Side-chain preferences of a minibinder against a Streptomyces aminotransferase domain protein

The target is an aminotransferase class I/class II large domain-containing protein from Streptomyces.

Target sequence: MAAPGDQPLLLALIAAHGGDVLMPRPSPATWMPQARLLGRPAYQVPTPAECGGVPDPYALLETVRRVRAEGGRPKLLVLSVADDPTATVAPPELVREACEAAVGEGMHIISDETWRDTVHRPRDTVLLSPAEMCPDDVTVISDLCGAFTPAAWPVAVARFPETARGAVRRARTLDILTALGALVASPARARRRPRPR

Starting binder sequence: GKRYIFNFDGVEAVAYFDADGNLLVFMLSPNGELAVFQVPPDDARRLSGGSDDPDEVAEAVSRAAYRRMMRYVRAQQ

Predicted starting complex, target first:
């Protein structure tokens, strides 16, 4: 179920939100398998390297229109403010326009900000979080294992919108994480080994 | 399987062992963030002093996760 290095938090966040999933192309290798495990249609939006993991709003809207034309329900956008593979930070105007386009189409945004504070950038470069632009429609996730925390154990955090809908998503996410525990913990005895001789 | 619930200074932590023997620990931080820890068996054994009692392991590891979460929360202030 959960593999070493993977975080069940992203899986639970996607599961807590209905509809189809959009993400950049390229995106972190672990994102598409999460949607596939849940049986959710997922679509990638062409995202050139200079865009820092945030798709162009025109390409995003075209993808939404195409998905709808095929009978899909594009409801969730997963993106990264600072893309690990490119070490590129998305321009603030691009972040603003992409977030406004997604929210205007009724989507919720999961913003992965794991690399936000560790990416080298020129002193005059501004990094804009989707949560600063659209705080009511963005859930921020950070995987702390990839930062300056040399952990033997994965850790992730999620911050939800301070709205009634955000509270519902948080409660659903926690319920799903708890349910995953019931499934993966059986047989729970695998972690309790007989004492060897 | 078995779920553990602990309370550390008003913060409720929910924990269980996964199929690989990791301890998964979930808690809501004072800042309203949902924190998820996945603690490998070797680290769980170290943090619990090598205990063979899964209840003792779960508590020791969950307390360590709580302390690490609180360190992270304080660093953001």
């Amino acid at each position: 179920m959960a593999a070493p290095g993977d975080q069940p938090l992203l899986l639970a966040l996607i599961a807590a939100h209905g509809g189809d999933v959009l993400m950049p192309r390229p995106s972190p290798a672990t994102w598409m398998p999460q949607a596939r495990l849940l049986g959710r249609p997922a679509y990638q939006v062409p995202t050139p390297a200079e865009c820092g993991g945030v798709p162009d709003p025109y390409a995003l809207l075209e993808t939404v229109r195409r998905v709808r034309a095929e009978g899909g329900r594009p409801k969730l956008l997963v993106l990264s403010v600072a893309d690990d593979p490119t070490a590129t930070v998305a321009p603030p105007e691009l972040v603003r326009e992409a977030c406004e386009a997604a929210v205007g189409e009724g989507m919720h945004i999961i913003s992965d900000e794991t690399w936000r504070d560790t990416v080298h950038r020129p002193r005059d470069t501004v990094l804009l979080s989707p949560a600063e632009m659209c705080p009511d429609d963005v859930t921020v996730i950070s995987d702390l294992c990839g930062a300056f925390t040399p952990a033997a154990w994965p850790v992730a955090v999620a911050r939800f919108p301070e709205t009634a809908r955000g509270a519902v998503r948080r409660a659903r996410t926690l319920d799903i994480l708890t349910a995953l525990g019931a499934l993966v913990a059986s047989p729970a005895r695998a972690r309790r080994r007989p004492r060897p001789r | 399987g078995k779920r553990y619930i602990f309370n550390f200074d008003g913060v409720e932590a929910v924990a269980y062992f996964d199929a690989d023997g990791n301890l998964l620990v979930f808690m809501l931080s004072p800042n309203g963030e949902l924190a998820v820890f996945q603690v490998p068996p070797d680290d769980a054994r170290r943090l619990s002093g090598g205990s063979d009692d899964p209840d003792e392991v779960a508590e020791a590891v969950s307390r360590a996760a709580y302390r690490r979460m609180m360190r992270y929360v304080r660093a953001q202030q």

All structures and changes in binding described here are computed predictions, and none has been checked by experiment.

1. The first mutant, Y16F, removes the hydroxyl from Tyr16 on the binder's second strand. This tyrosine hydrogen-bonds to the backbone of target Leu177 and Gly181 and rests against Leu180, Gly181 and Val184. The edit is predicted to be damaging, and the starting design remains the running best. Phenylalanine touches target Thr178 and Gly181 without hydrogen bonding, which suggests that the hydroxyl helps to seat the ring in this design.

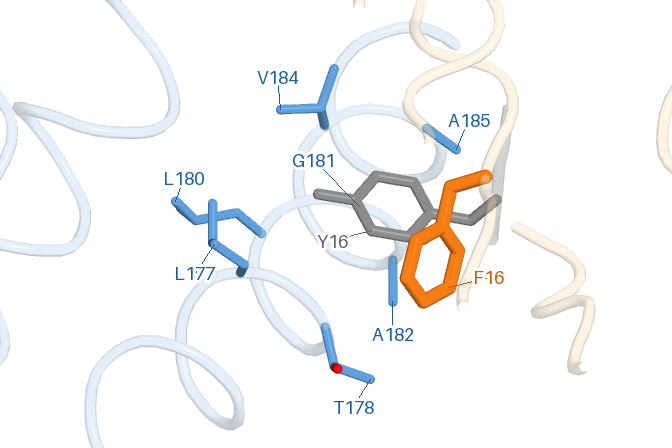
Y16F, with the old side chain in gray, the new one in orange and target residues including Leu177, Thr178 and Gly181 in blue. Only one of the repeated predictions is pictured each time, with dashes for its possible hydrogen bonds; a bond that most other predictions lack is treated as absent in the text.

2. G21Q+L34Y alters Gly21 on the third strand, which has no lasting target contact, and Leu34 on the fourth, which pairs its backbone with target Ala158 and lies against Phe160 and Thr173. The combination is predicted to be severely damaging and is dropped. The mutant cannot be placed reliably on the target. Tyrosine may be too bulky for the leucine's space, although the loss of a flexible glycine could also contribute.

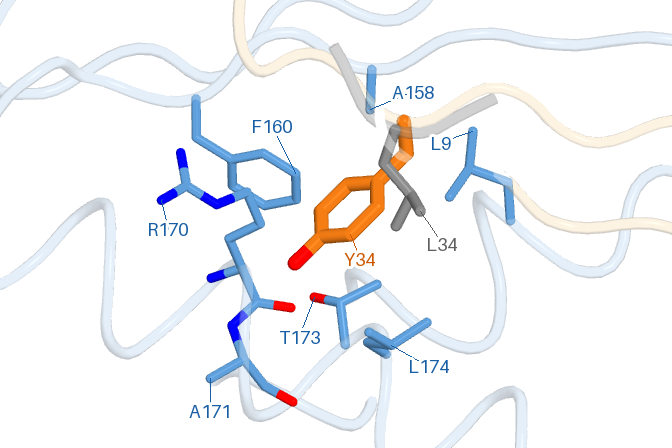
L34Y superimposed on the earlier design's pose, near target Ala158, Phe160 and Thr173.

3. Both edits in G32E+V36M fall on the fourth strand. Gly32 only grazes target Ala158 and Arg170, while Val36 touches target Leu9 and shares a backbone hydrogen bond with Ala156. The pair is predicted to be tolerated, with no clear gain, and is not kept. Glu32 forms a salt bridge with target Arg170, Met36 adds target Pro8 to the valine's contacts, and binder Leu34 reaches target Leu174. The added contacts leave the neutral result unexplained.

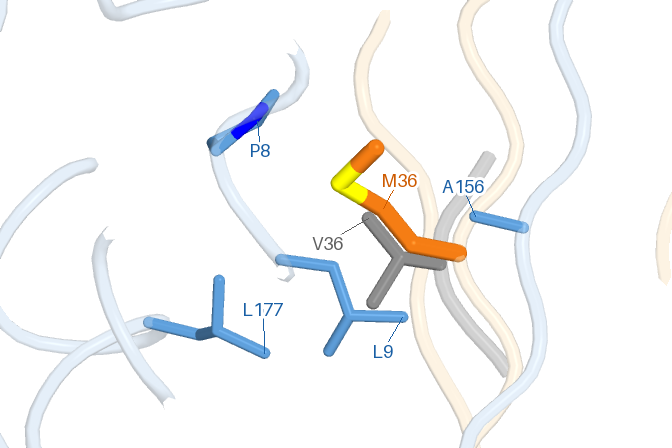
V36M beside target Pro8, Leu9, Ala156 and Leu177.

4. V39I adds one carbon to Val39, a fourth-strand residue that leans on target Trp153. Predicted binding is essentially unchanged, so the edit is tolerated but not carried forward. Isoleucine meets the same tryptophan, while binder Tyr16 loses touch with target Val184. Valine probably already supplies what a small branched side chain can offer here.

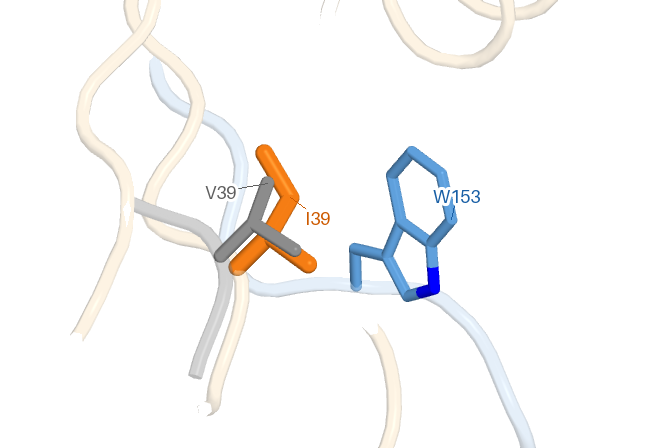
V39I next to target Trp153.

5. L34Q places a polar amide where Leu34 contacts target Phe160 and Thr173 and pairs with the Ala158 backbone. This edit is predicted to be highly damaging, and the running best stands. No dependable bound arrangement emerges. Since glutamine is close to leucine in size, the likely cause is the cost of burying a polar group against a largely nonpolar surface.

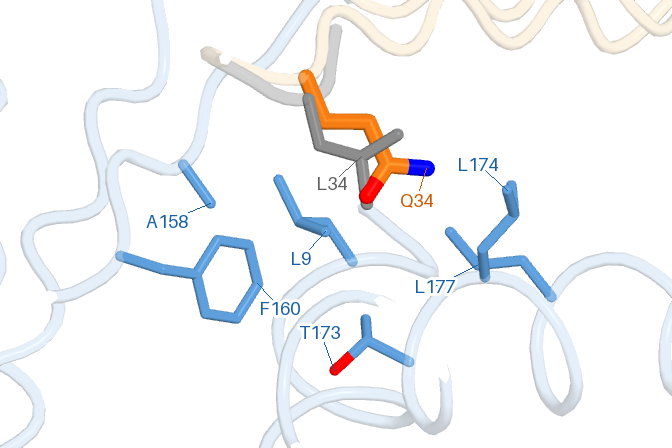
L34Q overlaid on the earlier design's pose, among target Phe160, Thr173, Leu174 and Leu177.

6. In A35L, leucine replaces Ala35 of the fourth strand, which scarcely reaches target Ala156 and Val157. The edit is predicted to be strongly advantageous, and the mutant becomes the running best. Leu35 sits against target Val157, probably burying hydrophobic surface that a methyl group leaves uncovered. Elsewhere, binder Tyr16 moves its hydrogen bonding to the backbone of target Thr178 and gains contact with that residue and Ala182, while binder Arg3 draws away from Thr178.

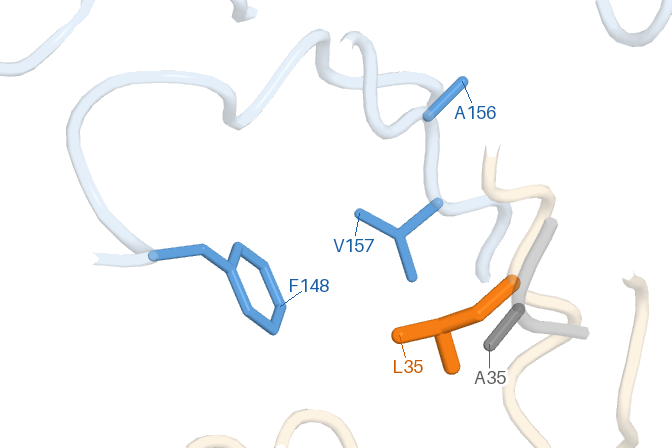
A35L with target Phe148, Ala156 and Val157.

7. G1N+V36P changes the N-terminal Gly1, whose backbone bonds to that of target Ala182, and Val36, which now touches target Leu9 and Leu177 while pairing with Ala156. The mutant is predicted to be very damaging to binding and is discarded. Its position on the target is uncertain. Proline lacks an amide hydrogen and fits poorly in strands, so disrupted pairing is plausible, but its effect cannot be separated from that of G1N.

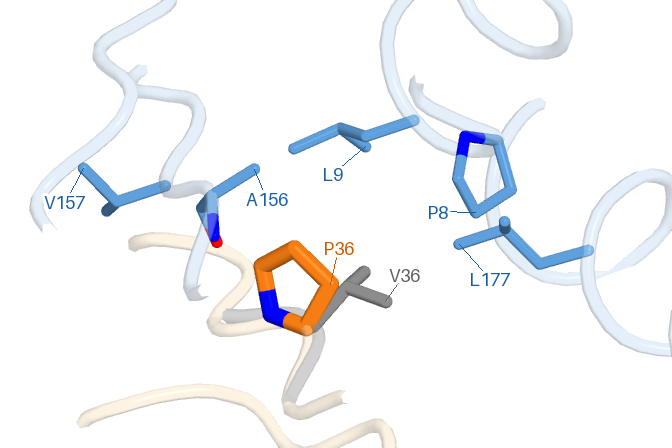
V36P placed on the earlier design's pose, near target Leu9, Ala156 and Leu177.

8. K2M+F37W combines an edit at Lys2, a loop residue without persistent target contact, with one at Phe37, which nestles against target Phe148, Trp153 and Val155 from the fourth strand. Together they are predicted to be severely damaging, and neither is retained. No trustworthy complex is obtained. The larger indole may crowd a site that fits a phenyl ring, though an effect of Met2 is not excluded.

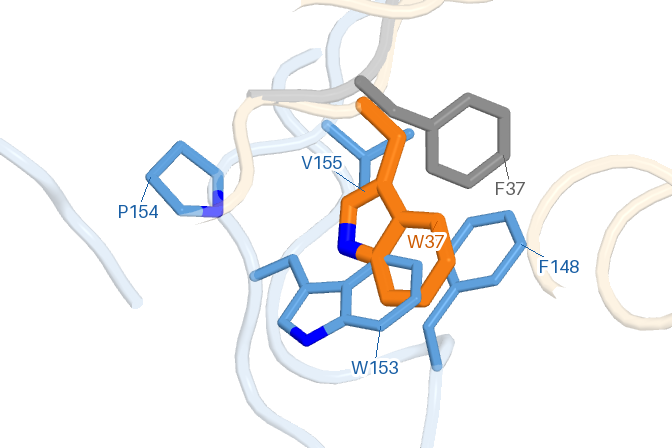
F37W superimposed on the earlier design's pose, beside target Phe148, Trp153, Pro154 and Val155.

9. V39Y puts an aromatic ring where binder Val39 meets target Trp153. A strongly damaging effect is predicted, so valine stays. The binder has no well-defined placement from which to read new contacts. Given that isoleucine is tolerated, the position seems to accept a modest aliphatic extension but not a large ring with a polar tip.

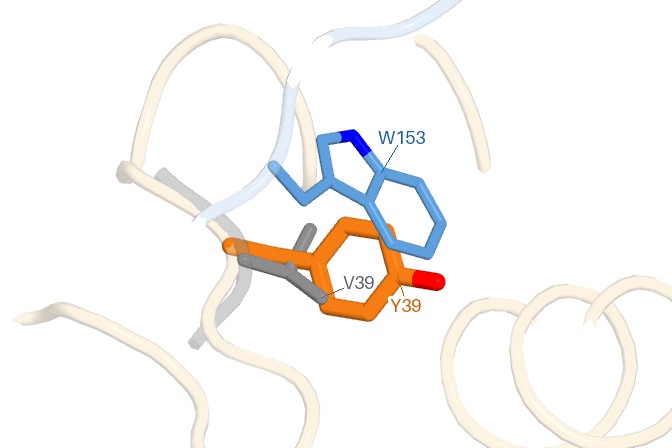
V39Y overlaid on the earlier design's pose, with target Trp153.

10. V36E+P40L replaces Val36, the partner of target Leu9, Leu177 and Ala156, and Pro40, which contacts target Trp153 from the loop after the fourth strand. The pair is predicted to be highly damaging and is set aside. The modelled complex is too uncertain to interpret. A carboxylate between two leucines would be costly, and removing the proline could loosen the loop, so either edit may be responsible.

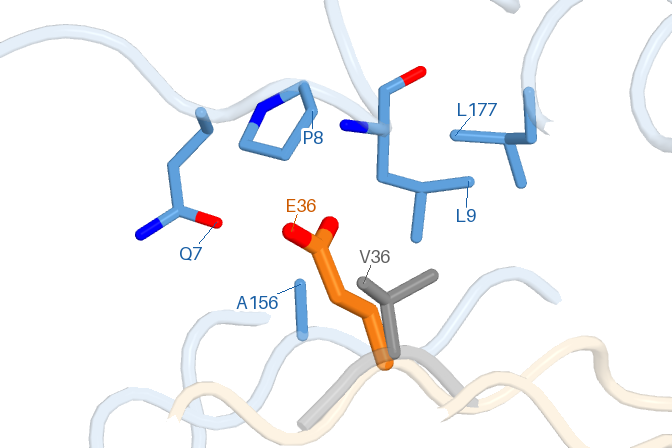
V36E placed on the earlier design's pose, among target Pro8, Leu9, Ala156 and Leu177.

11. Y16Q exchanges the ring of Tyr16 for a flexible amide. In the running best, the tyrosine hydrogen-bonds to the backbone of target Thr178 and covers Thr178, Gly181 and Ala182. The exchange is predicted to be damaging and is not adopted. Glutamine merely brushes target Gly181 and Ala182, and binder Gly1, Gly32 and Val36 lose interactions with target Ala182, Arg170 and Leu9, respectively. The ability to hydrogen-bond apparently cannot replace the ring's broad surface.

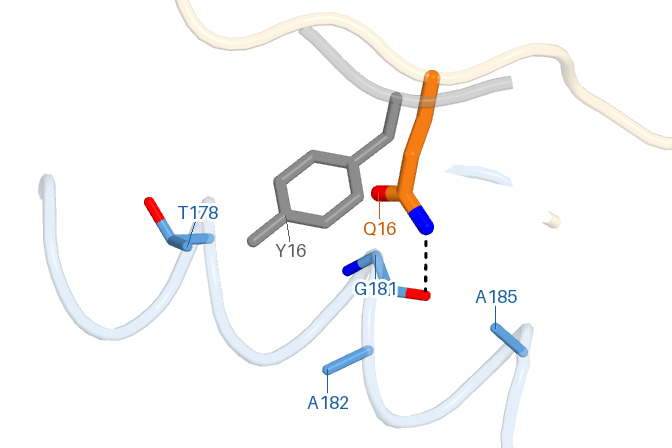
Y16Q near target Thr178, Gly181, Ala182 and Ala185.

12. R3I concerns Arg3 in the binder's N-terminal loop, which at this stage makes only glancing contact with target Thr178. Isoleucine is predicted to be advantageous and joins A35L in the running best. It lies against target Thr178, Gly181 and Ala182, where a compact nonpolar group probably fits the small helical residues better than a long charged one. Binder Gly1 gains a backbone hydrogen bond with target Gly181, and binder Tyr16 shifts from target Thr178 and Ala182 to Leu177.

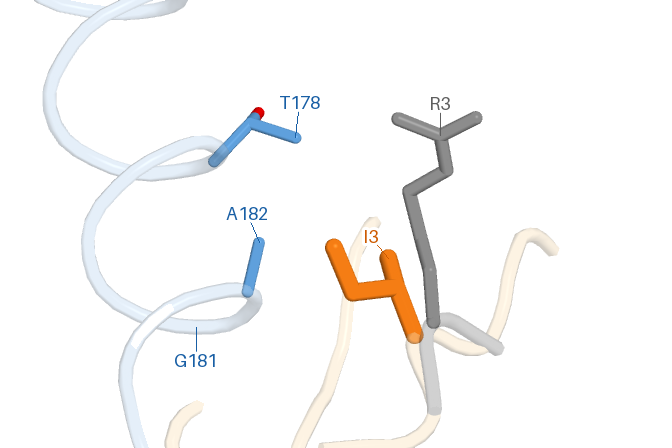
R3I beside target Thr178, Gly181 and Ala182.

13. L24I moves the branch point of Leu24, a third-strand residue in contact with target Pro8. The edit is predicted to be tolerated, with little change either way, and leucine is kept. Ile24 makes no consistent target contact, and binder Tyr16 loses its interactions with target Leu177 and Leu180. These contacts therefore appear to contribute little in this background.

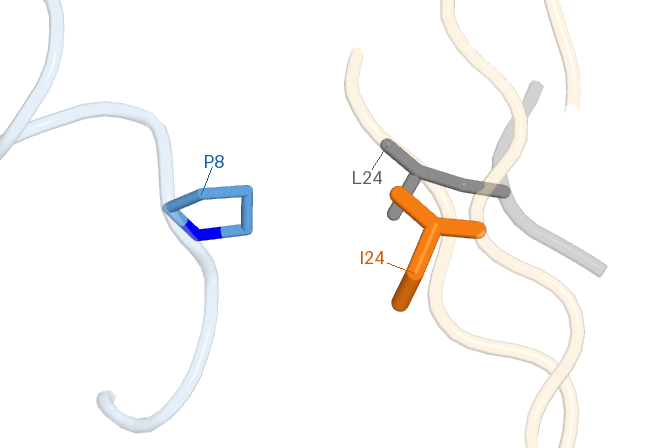
L24I next to target Pro8.

14. V14R+L34I changes Val14 on the second strand, which hardly reaches target Thr178, and Leu34, which now contacts target Leu9, Phe160, Thr173 and Leu174 and pairs with Ala158. The prediction is that the combination is advantageous, and both edits enter the running best. Arg14 hydrogen-bonds to target Thr178, while Ile34 trades target Leu9 for Arg170 and keeps the other contacts. Binder Val36 gains contact with target Leu177, and binder Tyr16 releases target Leu177 and Leu180. The benefit may come from the arginine's reach, from a β-branched residue suited to a strand, or from both.

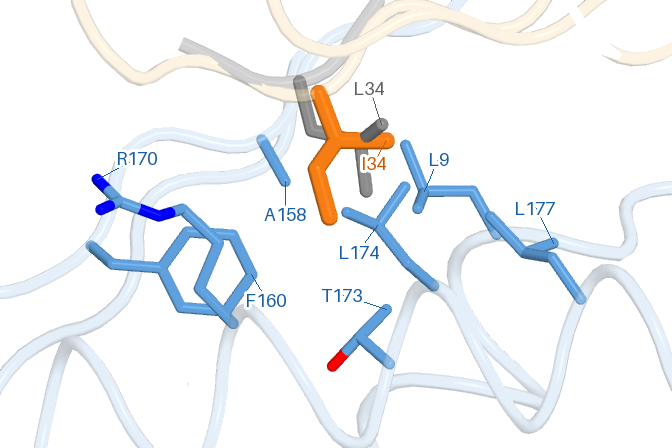
L34I among target Ala158, Phe160, Arg170, Thr173 and Leu174.

15. Y16V shortens binder Tyr16, which now rests on target Gly181 and Val184 without a hydrogen bond. The edit is predicted to be severely damaging, and tyrosine is retained. Valine touches target Gly181 and Ala182, but the binder shifts: its Gly1 loses backbone bonds to target Gly181 and Val184, and its Ile3 leaves Gly181. New contacts from binder Arg14, including a salt bridge with target Asp175, do not compensate. The ring's bulk probably helps to hold this edge of the interface in place.

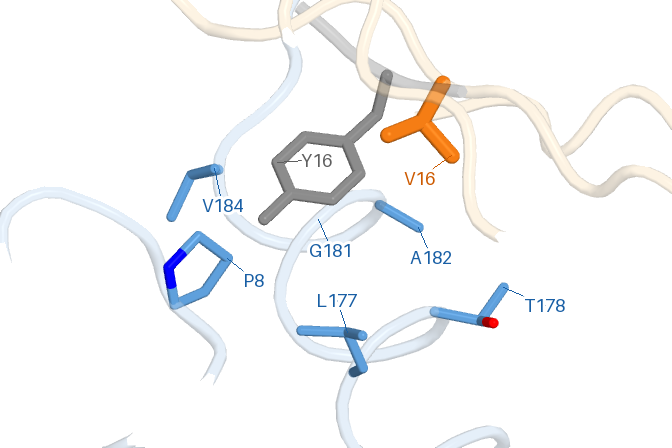
Y16V near target Leu177, Thr178, Gly181, Ala182 and Val184.

The best design overall carries R3I+V14R+L34I+A35L. It is predicted to bind far better than the starting design, and its interface is modelled with confidence.

Final binder sequence: GKIYIFNFDGVEARAYFDADGNLLVFMLSPNGEILVFQVPPDDARRLSGGSDDPDEVAEAVSRAAYRRMMRYVRAQQ

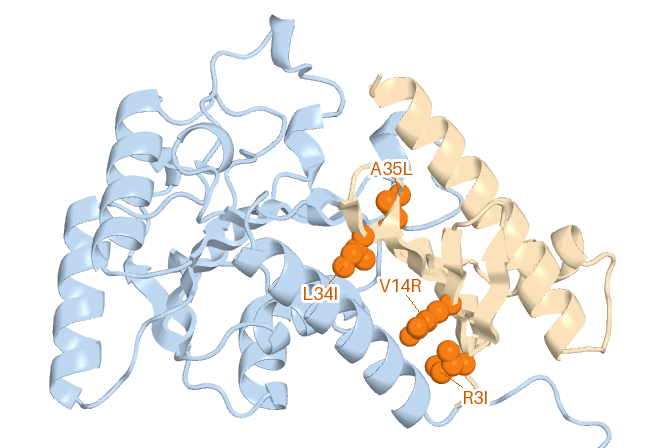
The whole final complex, with the target in pale blue, the binder in pale orange and the side chains that differ from the start as orange spheres.

The predictions favor a binder whose fourth strand pairs with the target backbone, joining binder positions 34, 36 and 38 to target Ala158, Ala156 and Pro154, and carries hydrophobic side chains of fitting size. Leucine at binder position 35, against target Val157, gives the largest predicted gain from a single edit. Binder position 34 suits leucine or isoleucine beside target Phe160 and Thr173, and position 36 suits valine, or methionine in the one pairing tried, beside target Leu9. Around target Trp153, the favored binder residues are Phe37, valine or isoleucine at 39, and Pro40.

Along the target stretch from Thr178 to Val184, the predictions favor tyrosine at binder position 16 over phenylalanine, glutamine or valine, and isoleucine over arginine at position 3. Arginine at 14 is favored in combination with Ile34. They argue against glutamine at 34 and tyrosine at 39 and, less certainly because these edits come in pairs, against tyrosine at 34, tryptophan at 37, and proline or glutamate at 36.